Scientist: How does an antibody grip a surface that mixes positively charged lysines and arginines with hydrophobic side chains and exposed loop backbone? The target is a DUF3135 domain-containing protein from Saccharospirillaceae.

Its sequence is: MSVTTWDPTQKPNHPELTRVRGWTAQAWPSADALVQLSDDDRHTLQAWITLDWTLWEPVISQLTASELVHLMQLMTLAEGHIGGCDAGAKSTVIHAFRQHKAKFGAPDKELVRWIKANTQNRFLPYGPVL

The starting antibody Fv is: VH: QVQLQQPGTDLVKPGASVKLSCKASGYTFTVGFMHWVKQRPGQGLEWIGNINLKAGSTNQNEKFKNKATLTVDKSSSTAYMHLSSLTSEDSAVYYCAIDDDDIQYWGQGTTLTVSS VL: DIVMTQSQKFMSTSVGDRVSVTCKASQNVEFFVAWYQQKPGQSPKALIYSLSERHSGVPDRFTGSGSGTDFTLTISDVQSEDLTEYFCEQAYSETVTFGGGTKLEIK

Structure prediction before any mutation:
């Protein structure tokens, strides 16, 4: 059994509401907007973007409709432009889409088309359909 | 008004190749994925793979890796599937399919007959 | 590949009945299950995606349910146009796979 030194810079294994609200206070209309993310933001996205619903639910369930849209935008762009954010069927975008549909109705068709235009992940935004 | 137009039939000889087409209308052909599905008579459905309409990258069923090649021509809004080294096992209906705004659209299928 | 098994090839029912078509996955596919209808001589028509979500224009009488490896398409108040074939499908893995189909017939 090897002993590892505690690393105070290790990121949390669960999403944090305050952090997510900080990101989702604004829209993410294009990859140009990603320049405002810090290195710490980028590493945090890498750690959180594939977390399952049981870890995301406590945060996503508290978001407003506009915050969910902004989260879908951010995570879509992160998958395409930030290394280590490939998410496939585990994408946070799918969690946010399902929550928006369940609580606020289906997201606007323009958002859906935007997501499909800005991803190479075949599962976005609905999850696997084919 | 989305329509996926496929030729109804194609008859080819064993050992030949064929290029099946799927022409989209009423759809923005730079969004989403075009899927291809095989159905032999009296048998179920087999997913062949898909192609990203914007990027041209593909995901394919390993079974069809050396049989099918998927491409797109954005200028004509047409997806293509090239099938090589045809045998009688390739005789089937081949569908293209795409989703748009929570609706899934399917072509009517091309019936390919491989016969000597 | 993940195998999707529809153990009943044929099921008898009557107009107005409630019928359930079952599907079993060879491993956990979470909620990534879809259901398709196919009438003779026609292309497949998508009914249900993501386990229980109806595609637009699909009547309320079609309901998807299940969990883990066991999935069900329920048709309430069966109509004559529903007497056709149904396929389940998983898209959880990199390779999409379909069930073998279940044909609904007049009792």
């Amino acid at each position: 059994m090897s002993v590892t030194t505690w690393d105070p810079t290790q990121k949390p294994n669960h999403p944090e509401l305050t952090r997510v609200r900080g990101w989702t206070a604004q829209a993410w209309p294009s990859a140009d907007a990603l320049v405002q993310l810090s290195d710490d933001d980028r590493h945090t996205l890498q750690a959180w973007i594939t977390l399952d619903w049981t870890l995301w639910e406590p945060v996503i369930s508290q978001l407003t409709a506009s915050e969910l849209v902004h989260l879908m935008q951010l995570m879509t762009l992160a998958e395409g432009h930030i290394g280590g954010c490939d998410a496939g069927a585990k994408s946070t975008v799918i969690h946010a889409f399902r929550q928006h549909k369940a609580k606020f109705g289906a997201p606007d068709k323009e958002l859906v088309r935007w997501i499909k235009a800005n991803t190479q992940n075949r599962f976005l935004p609905y999850g696997p359909v084919l | 008004q989305v329509q996926l137009q496929q030729p109804g039939t194609d008859l080819v000889k064993p050992g030949a190749s064929v290029k099946l087409s799927c022409k989209a209308s009423g759809y923005t052909f730079t969004v989403g994925f075009m899927h291809w599905v095989k159905q032999r008579p009296g048998q179920g459905l087999e997913w062949i793979g898909n192609i990203n309409l914007k990027a041209g990258s593909t995901n394919q069923n390993e079974k069809f890796k050396n049989k099918a090649t998927l491409t797109v021509d954005k200028s004509s809004s047409t997806a293509y599937m090239h099938l090589s080294s045809l045998t009688s096992e390739d005789s089937a209906v081949y569908y293209c399919a795409i989703d748009d705004d929570d609706i899934q659209y399917w072509g009517q299928g091309t019936t390919l007959t491989v016969s000597s | 590949d993940i195998v999707m098994t529809q153990s009943q090839k044929f099921m008898s029912t009557s107009v107005g009945d409630r019928v359930s078509v079952t599907c079993k996955a060879s491993q956990n596919v979470e909620f990534f299950v879809a259901w398709y209808q196919q009438k003779p001589g026609q292309s497949p028509k998508a009914l249900i995606y993501s386990l229980s979500e109806r595609h637009s224009g699909v009547p309320d009488r079609f309901t998807g349910s299940g969990s883990g490896t066991d999935f069900t398409l329920t048709i309430s108040d069966v109509q004559s146009e529903d007497l056709t074939e149904y396929f389940c499908e998983q898209a959880y893995s990199e390779t999409v796979t379909f069930g073998g189909g279940t044909k609904l017939e007049i009792k």

Colleague: The structures and all effects on binding are computed, reflecting how a prediction rates the interface rather than any measurement. Antibody residues carry HC or LC for heavy or light chain, and unlabelled residues are the target's. Numbering runs sequentially along each chain. The parent is the best design so far.

Scientist: LC F32 rests against A89, G127 and P128. What does F to L at LC position 32 do?

Colleague: Predicted binding is about the same, so the parent stays. Leucine only grazes A89, and HC D100 loses its salt bridge to R113. The contacts don't explain why these losses are tolerated.

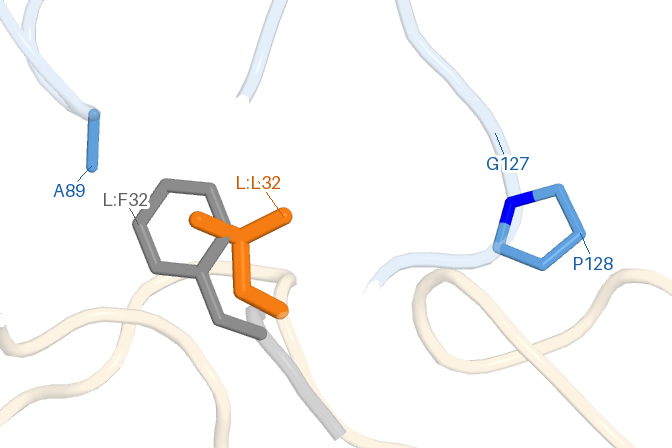
F to L at LC position 32, with the old side chain gray, the new one orange, and target A89, G127 and P128 blue. Only one of the repeated predictions is pictured each time, with dashes for its possible hydrogen bonds; the text goes by what most predictions agree on, which may be fewer bonds.

Scientist: What about V to Y at HC position 31, Y to F at LC position 49 and E to K at LC position 53?

Colleague: HC V31 touches K116. LC Y49 lies against Y126 and V129 and hydrogen-bonds to K101, which also pairs with LC E53. This design is expected to reduce affinity sharply, and it has no reliable modelled placement. Removing both polar partners of K101 while adding a like charge is a plausible cause.

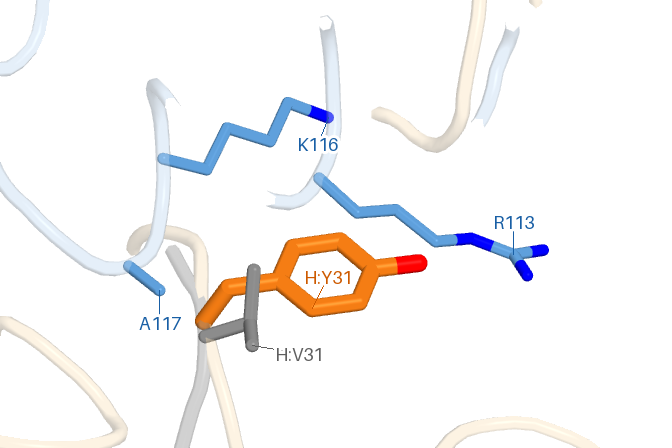
V to Y at HC position 31, near R113, K116 and A117.

Scientist: LC S93 hydrogen-bonds to R122 through its backbone. How does S to G at LC position 93 fare?

Colleague: Predicted binding is stronger, and this becomes the parent. Glycine keeps that bond, LC F32 gains F123 and LC Y92 gains A89, though backbone bonds from HC D102 and LC E94 disappear. Glycine's flexibility may let the loop settle more comfortably.

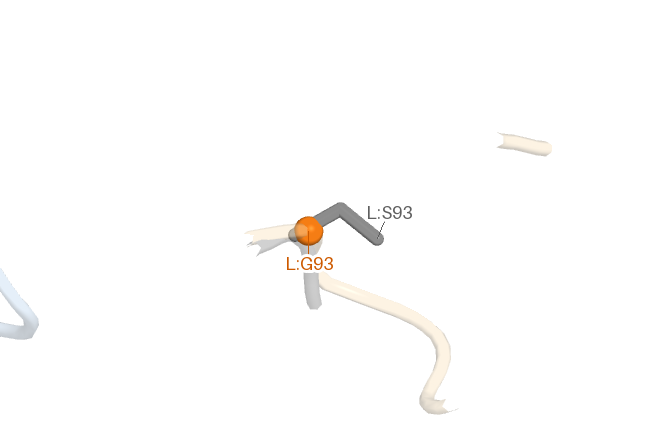
S to G at LC position 93.

Scientist: HC D100 now only brushes K116. What follows from D to S at HC position 100?

Colleague: Predicted binding is far weaker, with no dependable arrangement of the complex. That slight contact doesn't explain it, though the negative charge may matter near such a basic surface.

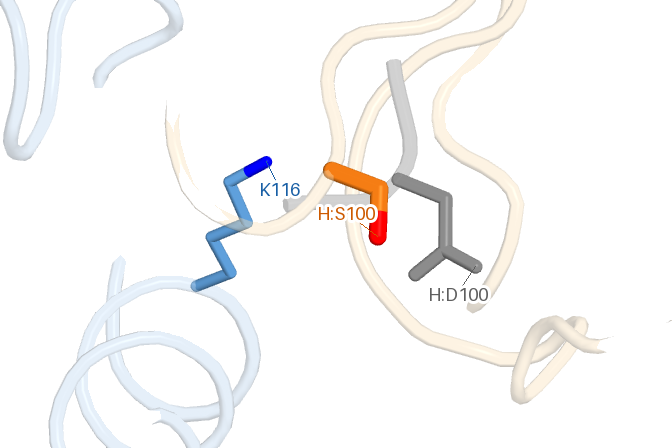
D to S at HC position 100, beside K116.

Scientist: Consider F to L at HC position 33, A to L at LC position 91 and Y to D at LC position 92.

Colleague: HC F33 covers Q120, N121 and R122, LC A91 meets P128, and LC Y92 meets A89. Together the changes are expected to reduce affinity greatly, and the binding geometry becomes uncertain. Lost aromatic packing or crowding near P128 could be responsible.

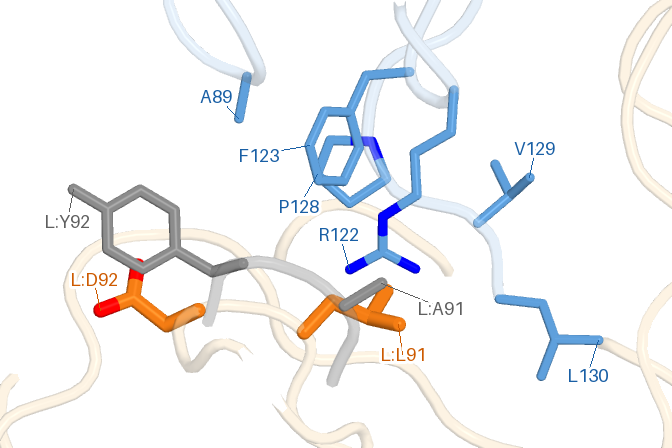
A to L at LC position 91 and Y to D at LC position 92, near A89, R122 and P128.

Scientist: And E to W at LC position 53, E to M at LC position 89 and G to D at LC position 93?

Colleague: In that order, the old residues pair with K101, touch L130 and make a backbone bond to R122. Predicted binding is weaker. Tryptophan lies against R98 and K101 without a salt bridge, while the other two keep their partners. The packing gained with glycine disappears, which may add to the cost.

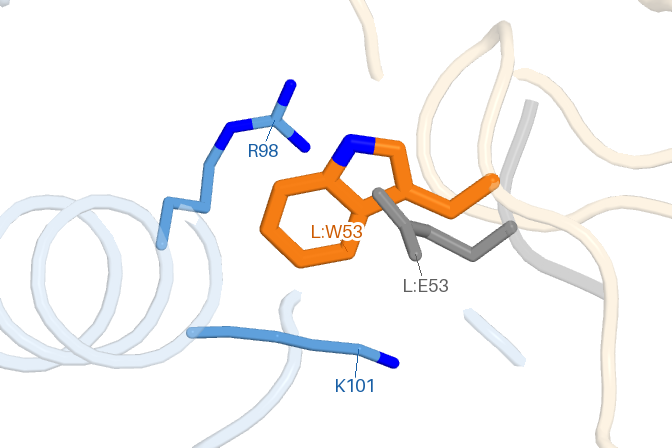
E to W at LC position 53, beside R98 and K101.

Scientist: LC Y49 bonds to K101 and touches Y126. What does Y to F at LC position 49 do alone?

Colleague: It is expected to reduce affinity. This framework ring now contacts V129 and cannot hydrogen-bond to K101, suggesting that the hydroxyl matters.

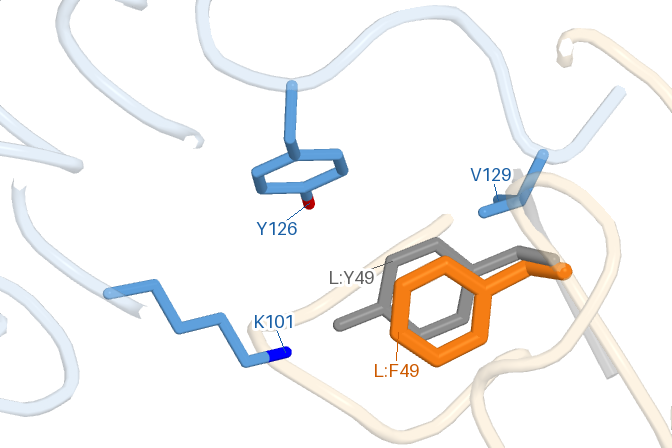
Y to F at LC position 49, with K101, Y126 and V129.

Scientist: LC V96 sits against L130, the target's terminal residue. What about V to Y at LC position 96?

Colleague: Predicted binding is much weaker. Tyrosine adds hydrogen bonds to R122 and the L130 backbone, but LC F32 loses F123 and G127, and HC A55 loses Q120. The larger ring probably makes its bonds at the expense of the surrounding fit.

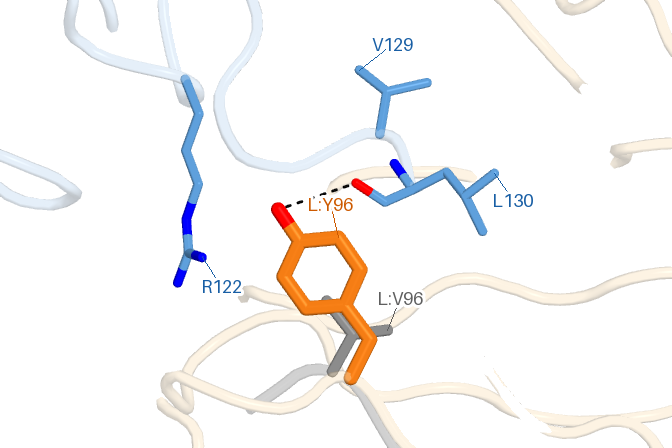
V to Y at LC position 96, with R122, V129 and L130.

Scientist: In CDR-H2, HC A55 touches Q120 and HC S57 hydrogen-bonds to it. How about A to F at HC position 55 with S to N at HC position 57?

Colleague: The pair is expected to enhance affinity greatly and is carried forward. The ring spans N118, T119 and Q120, asparagine bonds to the Q120 backbone, and HC N59 reaches R122. Broader coverage of this target loop likely helps, though neither change can take sole credit.

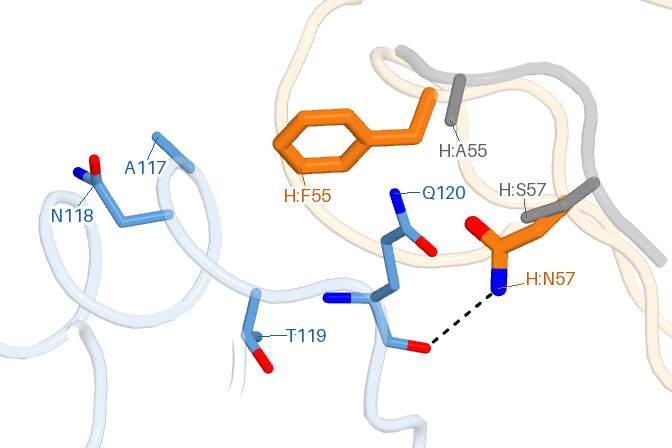
A to F at HC position 55 and S to N at HC position 57, along A117 through Q120.

Scientist: HC V31 contacts R113 and K116, and LC F31 contacts I94 and R98. What of V to D at HC position 31 with F to I at LC position 31?

Colleague: Much weaker binding is predicted. Aspartate touches K116 and A117 without forming a salt bridge, isoleucine loses I94, and LC S50 loses its bond to Y126. Poorer hydrophobic coverage of the helices may be the cause.

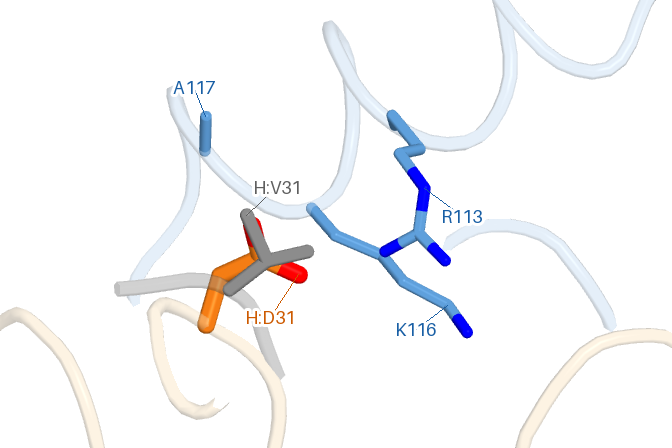
V to D at HC position 31, near R113, K116 and A117.

Scientist: HC N50 skims R122, and HC F55 covers N118 through Q120. Suppose we take N to E at HC position 50 and F to L at HC position 55?

Colleague: That is expected to reduce affinity substantially. Glutamate gains a salt bridge to R122, but leucine reaches only Q120, and HC N57 loses its backbone bond. The new charge pair apparently cannot make up for a looser hold on the loop.

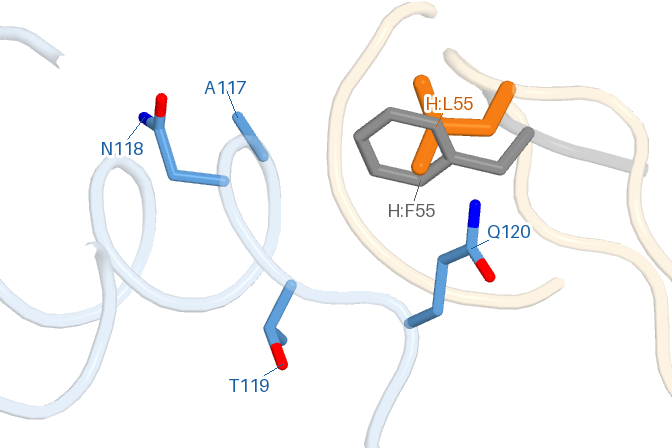
F to L at HC position 55, along A117 through Q120.

Scientist: What about F to L at HC position 55, D to N at HC position 101 and E to M at LC position 53?

Colleague: The ring covers that same loop, while HC D101 and LC E53 form salt bridges with K109 and K101. Predicted binding is far weaker. Leucine keeps only Q120, and both bridges give way to simple packing. These losses probably outweigh a new bridge from HC D102 to K101.

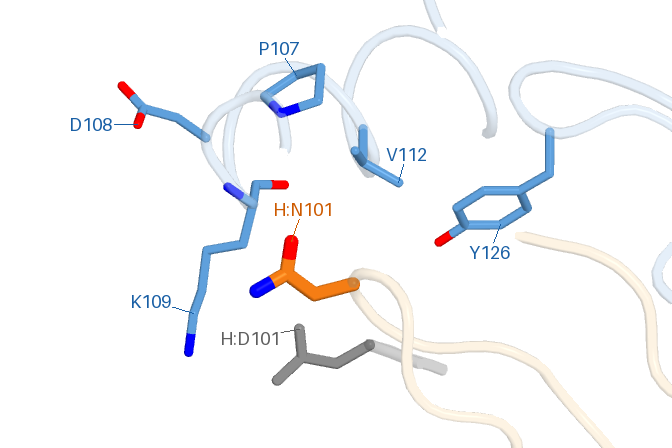
D to N at HC position 101, near K109, V112 and Y126.

Scientist: And F to R at HC position 55 alone, replacing the ring over N118 through Q120?

Colleague: This change is expected to reduce affinity steeply. Arginine contacts only Q120. A broad, flat ring seems to suit this loop, and added positive charge may be unwelcome too.

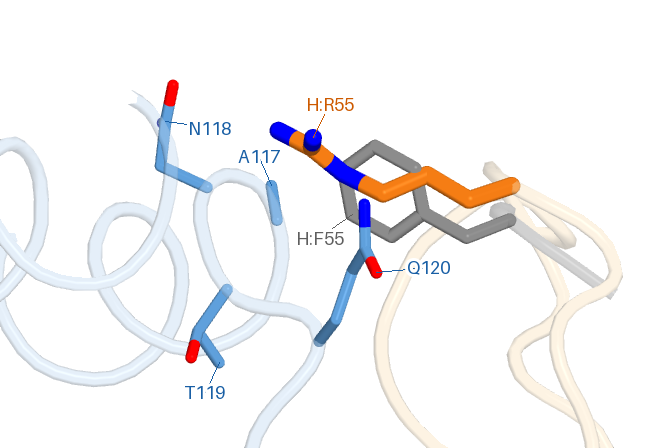
F to R at HC position 55, along A117 through Q120.

Scientist: HC F33 lies over Q120, N121 and R122. How does F to E at HC position 33 fare?

Colleague: Predicted binding is weaker. Glutamate hardly reaches R122, and HC N52 and HC N57 lose their bonds to the target backbone. The ring may help hold that loop in place.

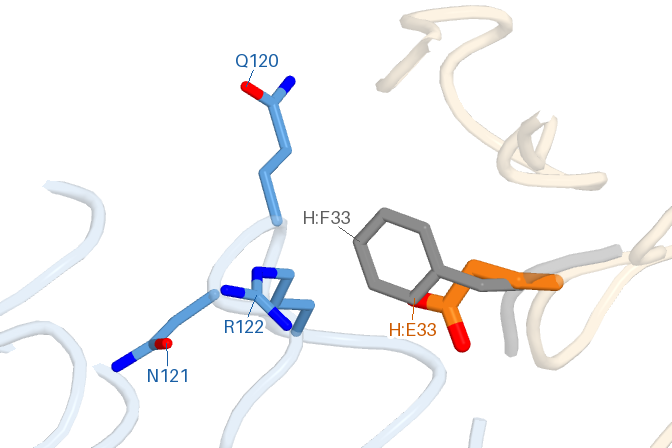
F to E at HC position 33, with Q120, N121 and R122.

Scientist: Consider L to I at HC position 53, D to E at HC position 100 and E to R at LC position 30.

Colleague: HC D100 just grazes R113, and the other two have no consistent contact. Stronger binding is predicted, making this the parent. HC E100 forms a salt bridge with R113 and LC R30 bonds to the A89 backbone, while HC I53 still has no steady partner. Longer reach may explain the net gain, despite lost bonds from HC N52 to T119 and HC D101 to K109, but the individual contributions are unresolved.

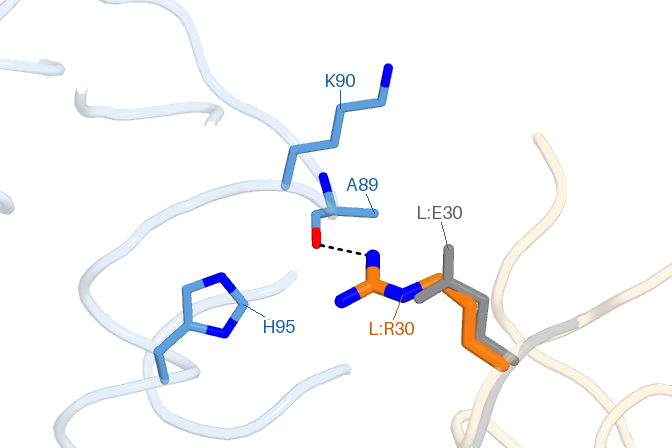
E to R at LC position 30, near A89, K90 and H95.

Scientist: What about F to E at HC position 33, F to Y at HC position 55 and N to S at HC position 59?

Colleague: HC F33 now touches N121 and R122, HC F55 covers A117, T119 and Q120, and HC N59 meets R122. The combination is expected to reduce affinity. Tyrosine preserves the packing and bonds to the A117 backbone, but glutamate loses N121 and serine scarcely meets R122. Thinner contact there is a likely cause.

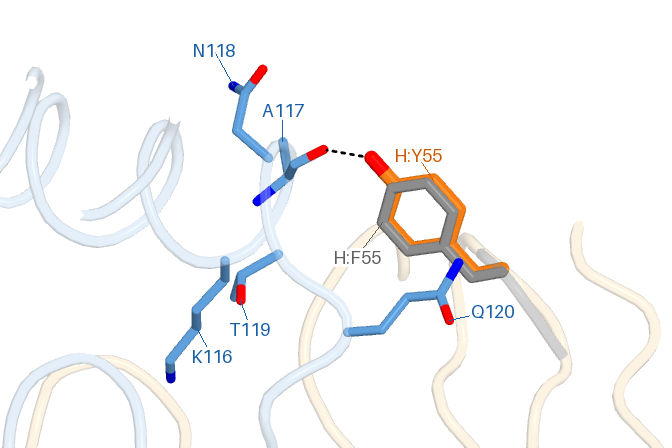
F to Y at HC position 55, along K116 through Q120.

Scientist: LC Y92 rests on A89. What does Y to I at LC position 92 do?

Colleague: Predicted binding is essentially unchanged, and the parent stays. Isoleucine makes only glancing contact with A89, R122 and F123, so this ring appears dispensable.

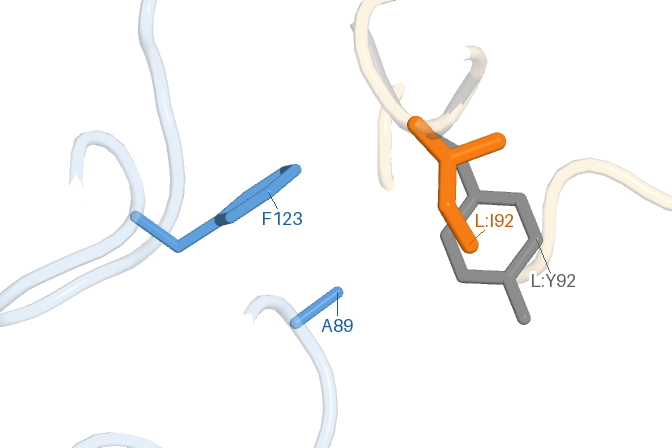
Y to I at LC position 92, beside A89 and F123.

Scientist: Which design is best overall?

Colleague: The one carrying HC I53, HC F55, HC N57, HC E100, LC R30 and LC G93. Its interface is confidently modelled, and its predicted binding is far stronger than that of the starting antibody.

Its sequence is: VH: QVQLQQPGTDLVKPGASVKLSCKASGYTFTVGFMHWVKQRPGQGLEWIGNINIKFGNTNQNEKFKNKATLTVDKSSSTAYMHLSSLTSEDSAVYYCAIDEDDIQYWGQGTTLTVSS VL: DIVMTQSQKFMSTSVGDRVSVTCKASQNVRFFVAWYQQKPGQSPKALIYSLSERHSGVPDRFTGSGSGTDFTLTISDVQSEDLTEYFCEQAYGETVTFGGGTKLEIK

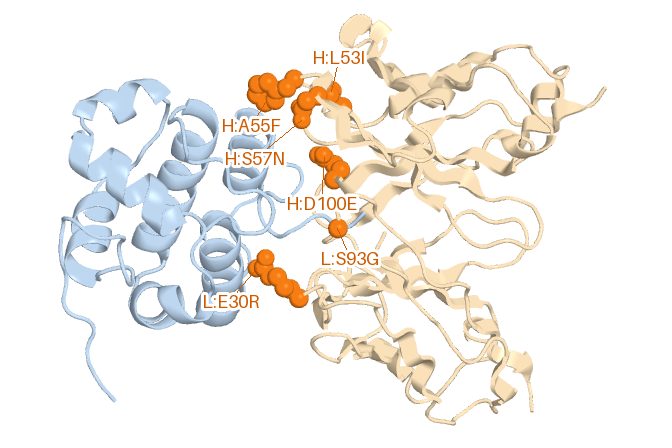
The final complex, with the target pale blue, the binder pale orange, and side chains that differ from the start as orange spheres.

Scientist: So what does this target want from a binder?

Colleague: The predictions favor aromatic rings at HC positions 33 and 55 against the stretch from A117 to R122, with HC N57 bonding to its backbone. For the basic helices, they favor acids that reach their partners, HC D99 at K116, HC E100 at R113 and LC E53 at K101, plus the hydroxyl of LC Y49. They also favor keeping hydrophobic HC V31 and LC F31 on the helices, a compact LC V96 beside L130, and glycine at LC position 93.

They argue against extra bulk at LC position 96, removing the acid at HC position 100, and trading packing residues for charged ones. A new hydrogen bond or salt bridge can accompany weaker predicted binding when the contacts around it are lost.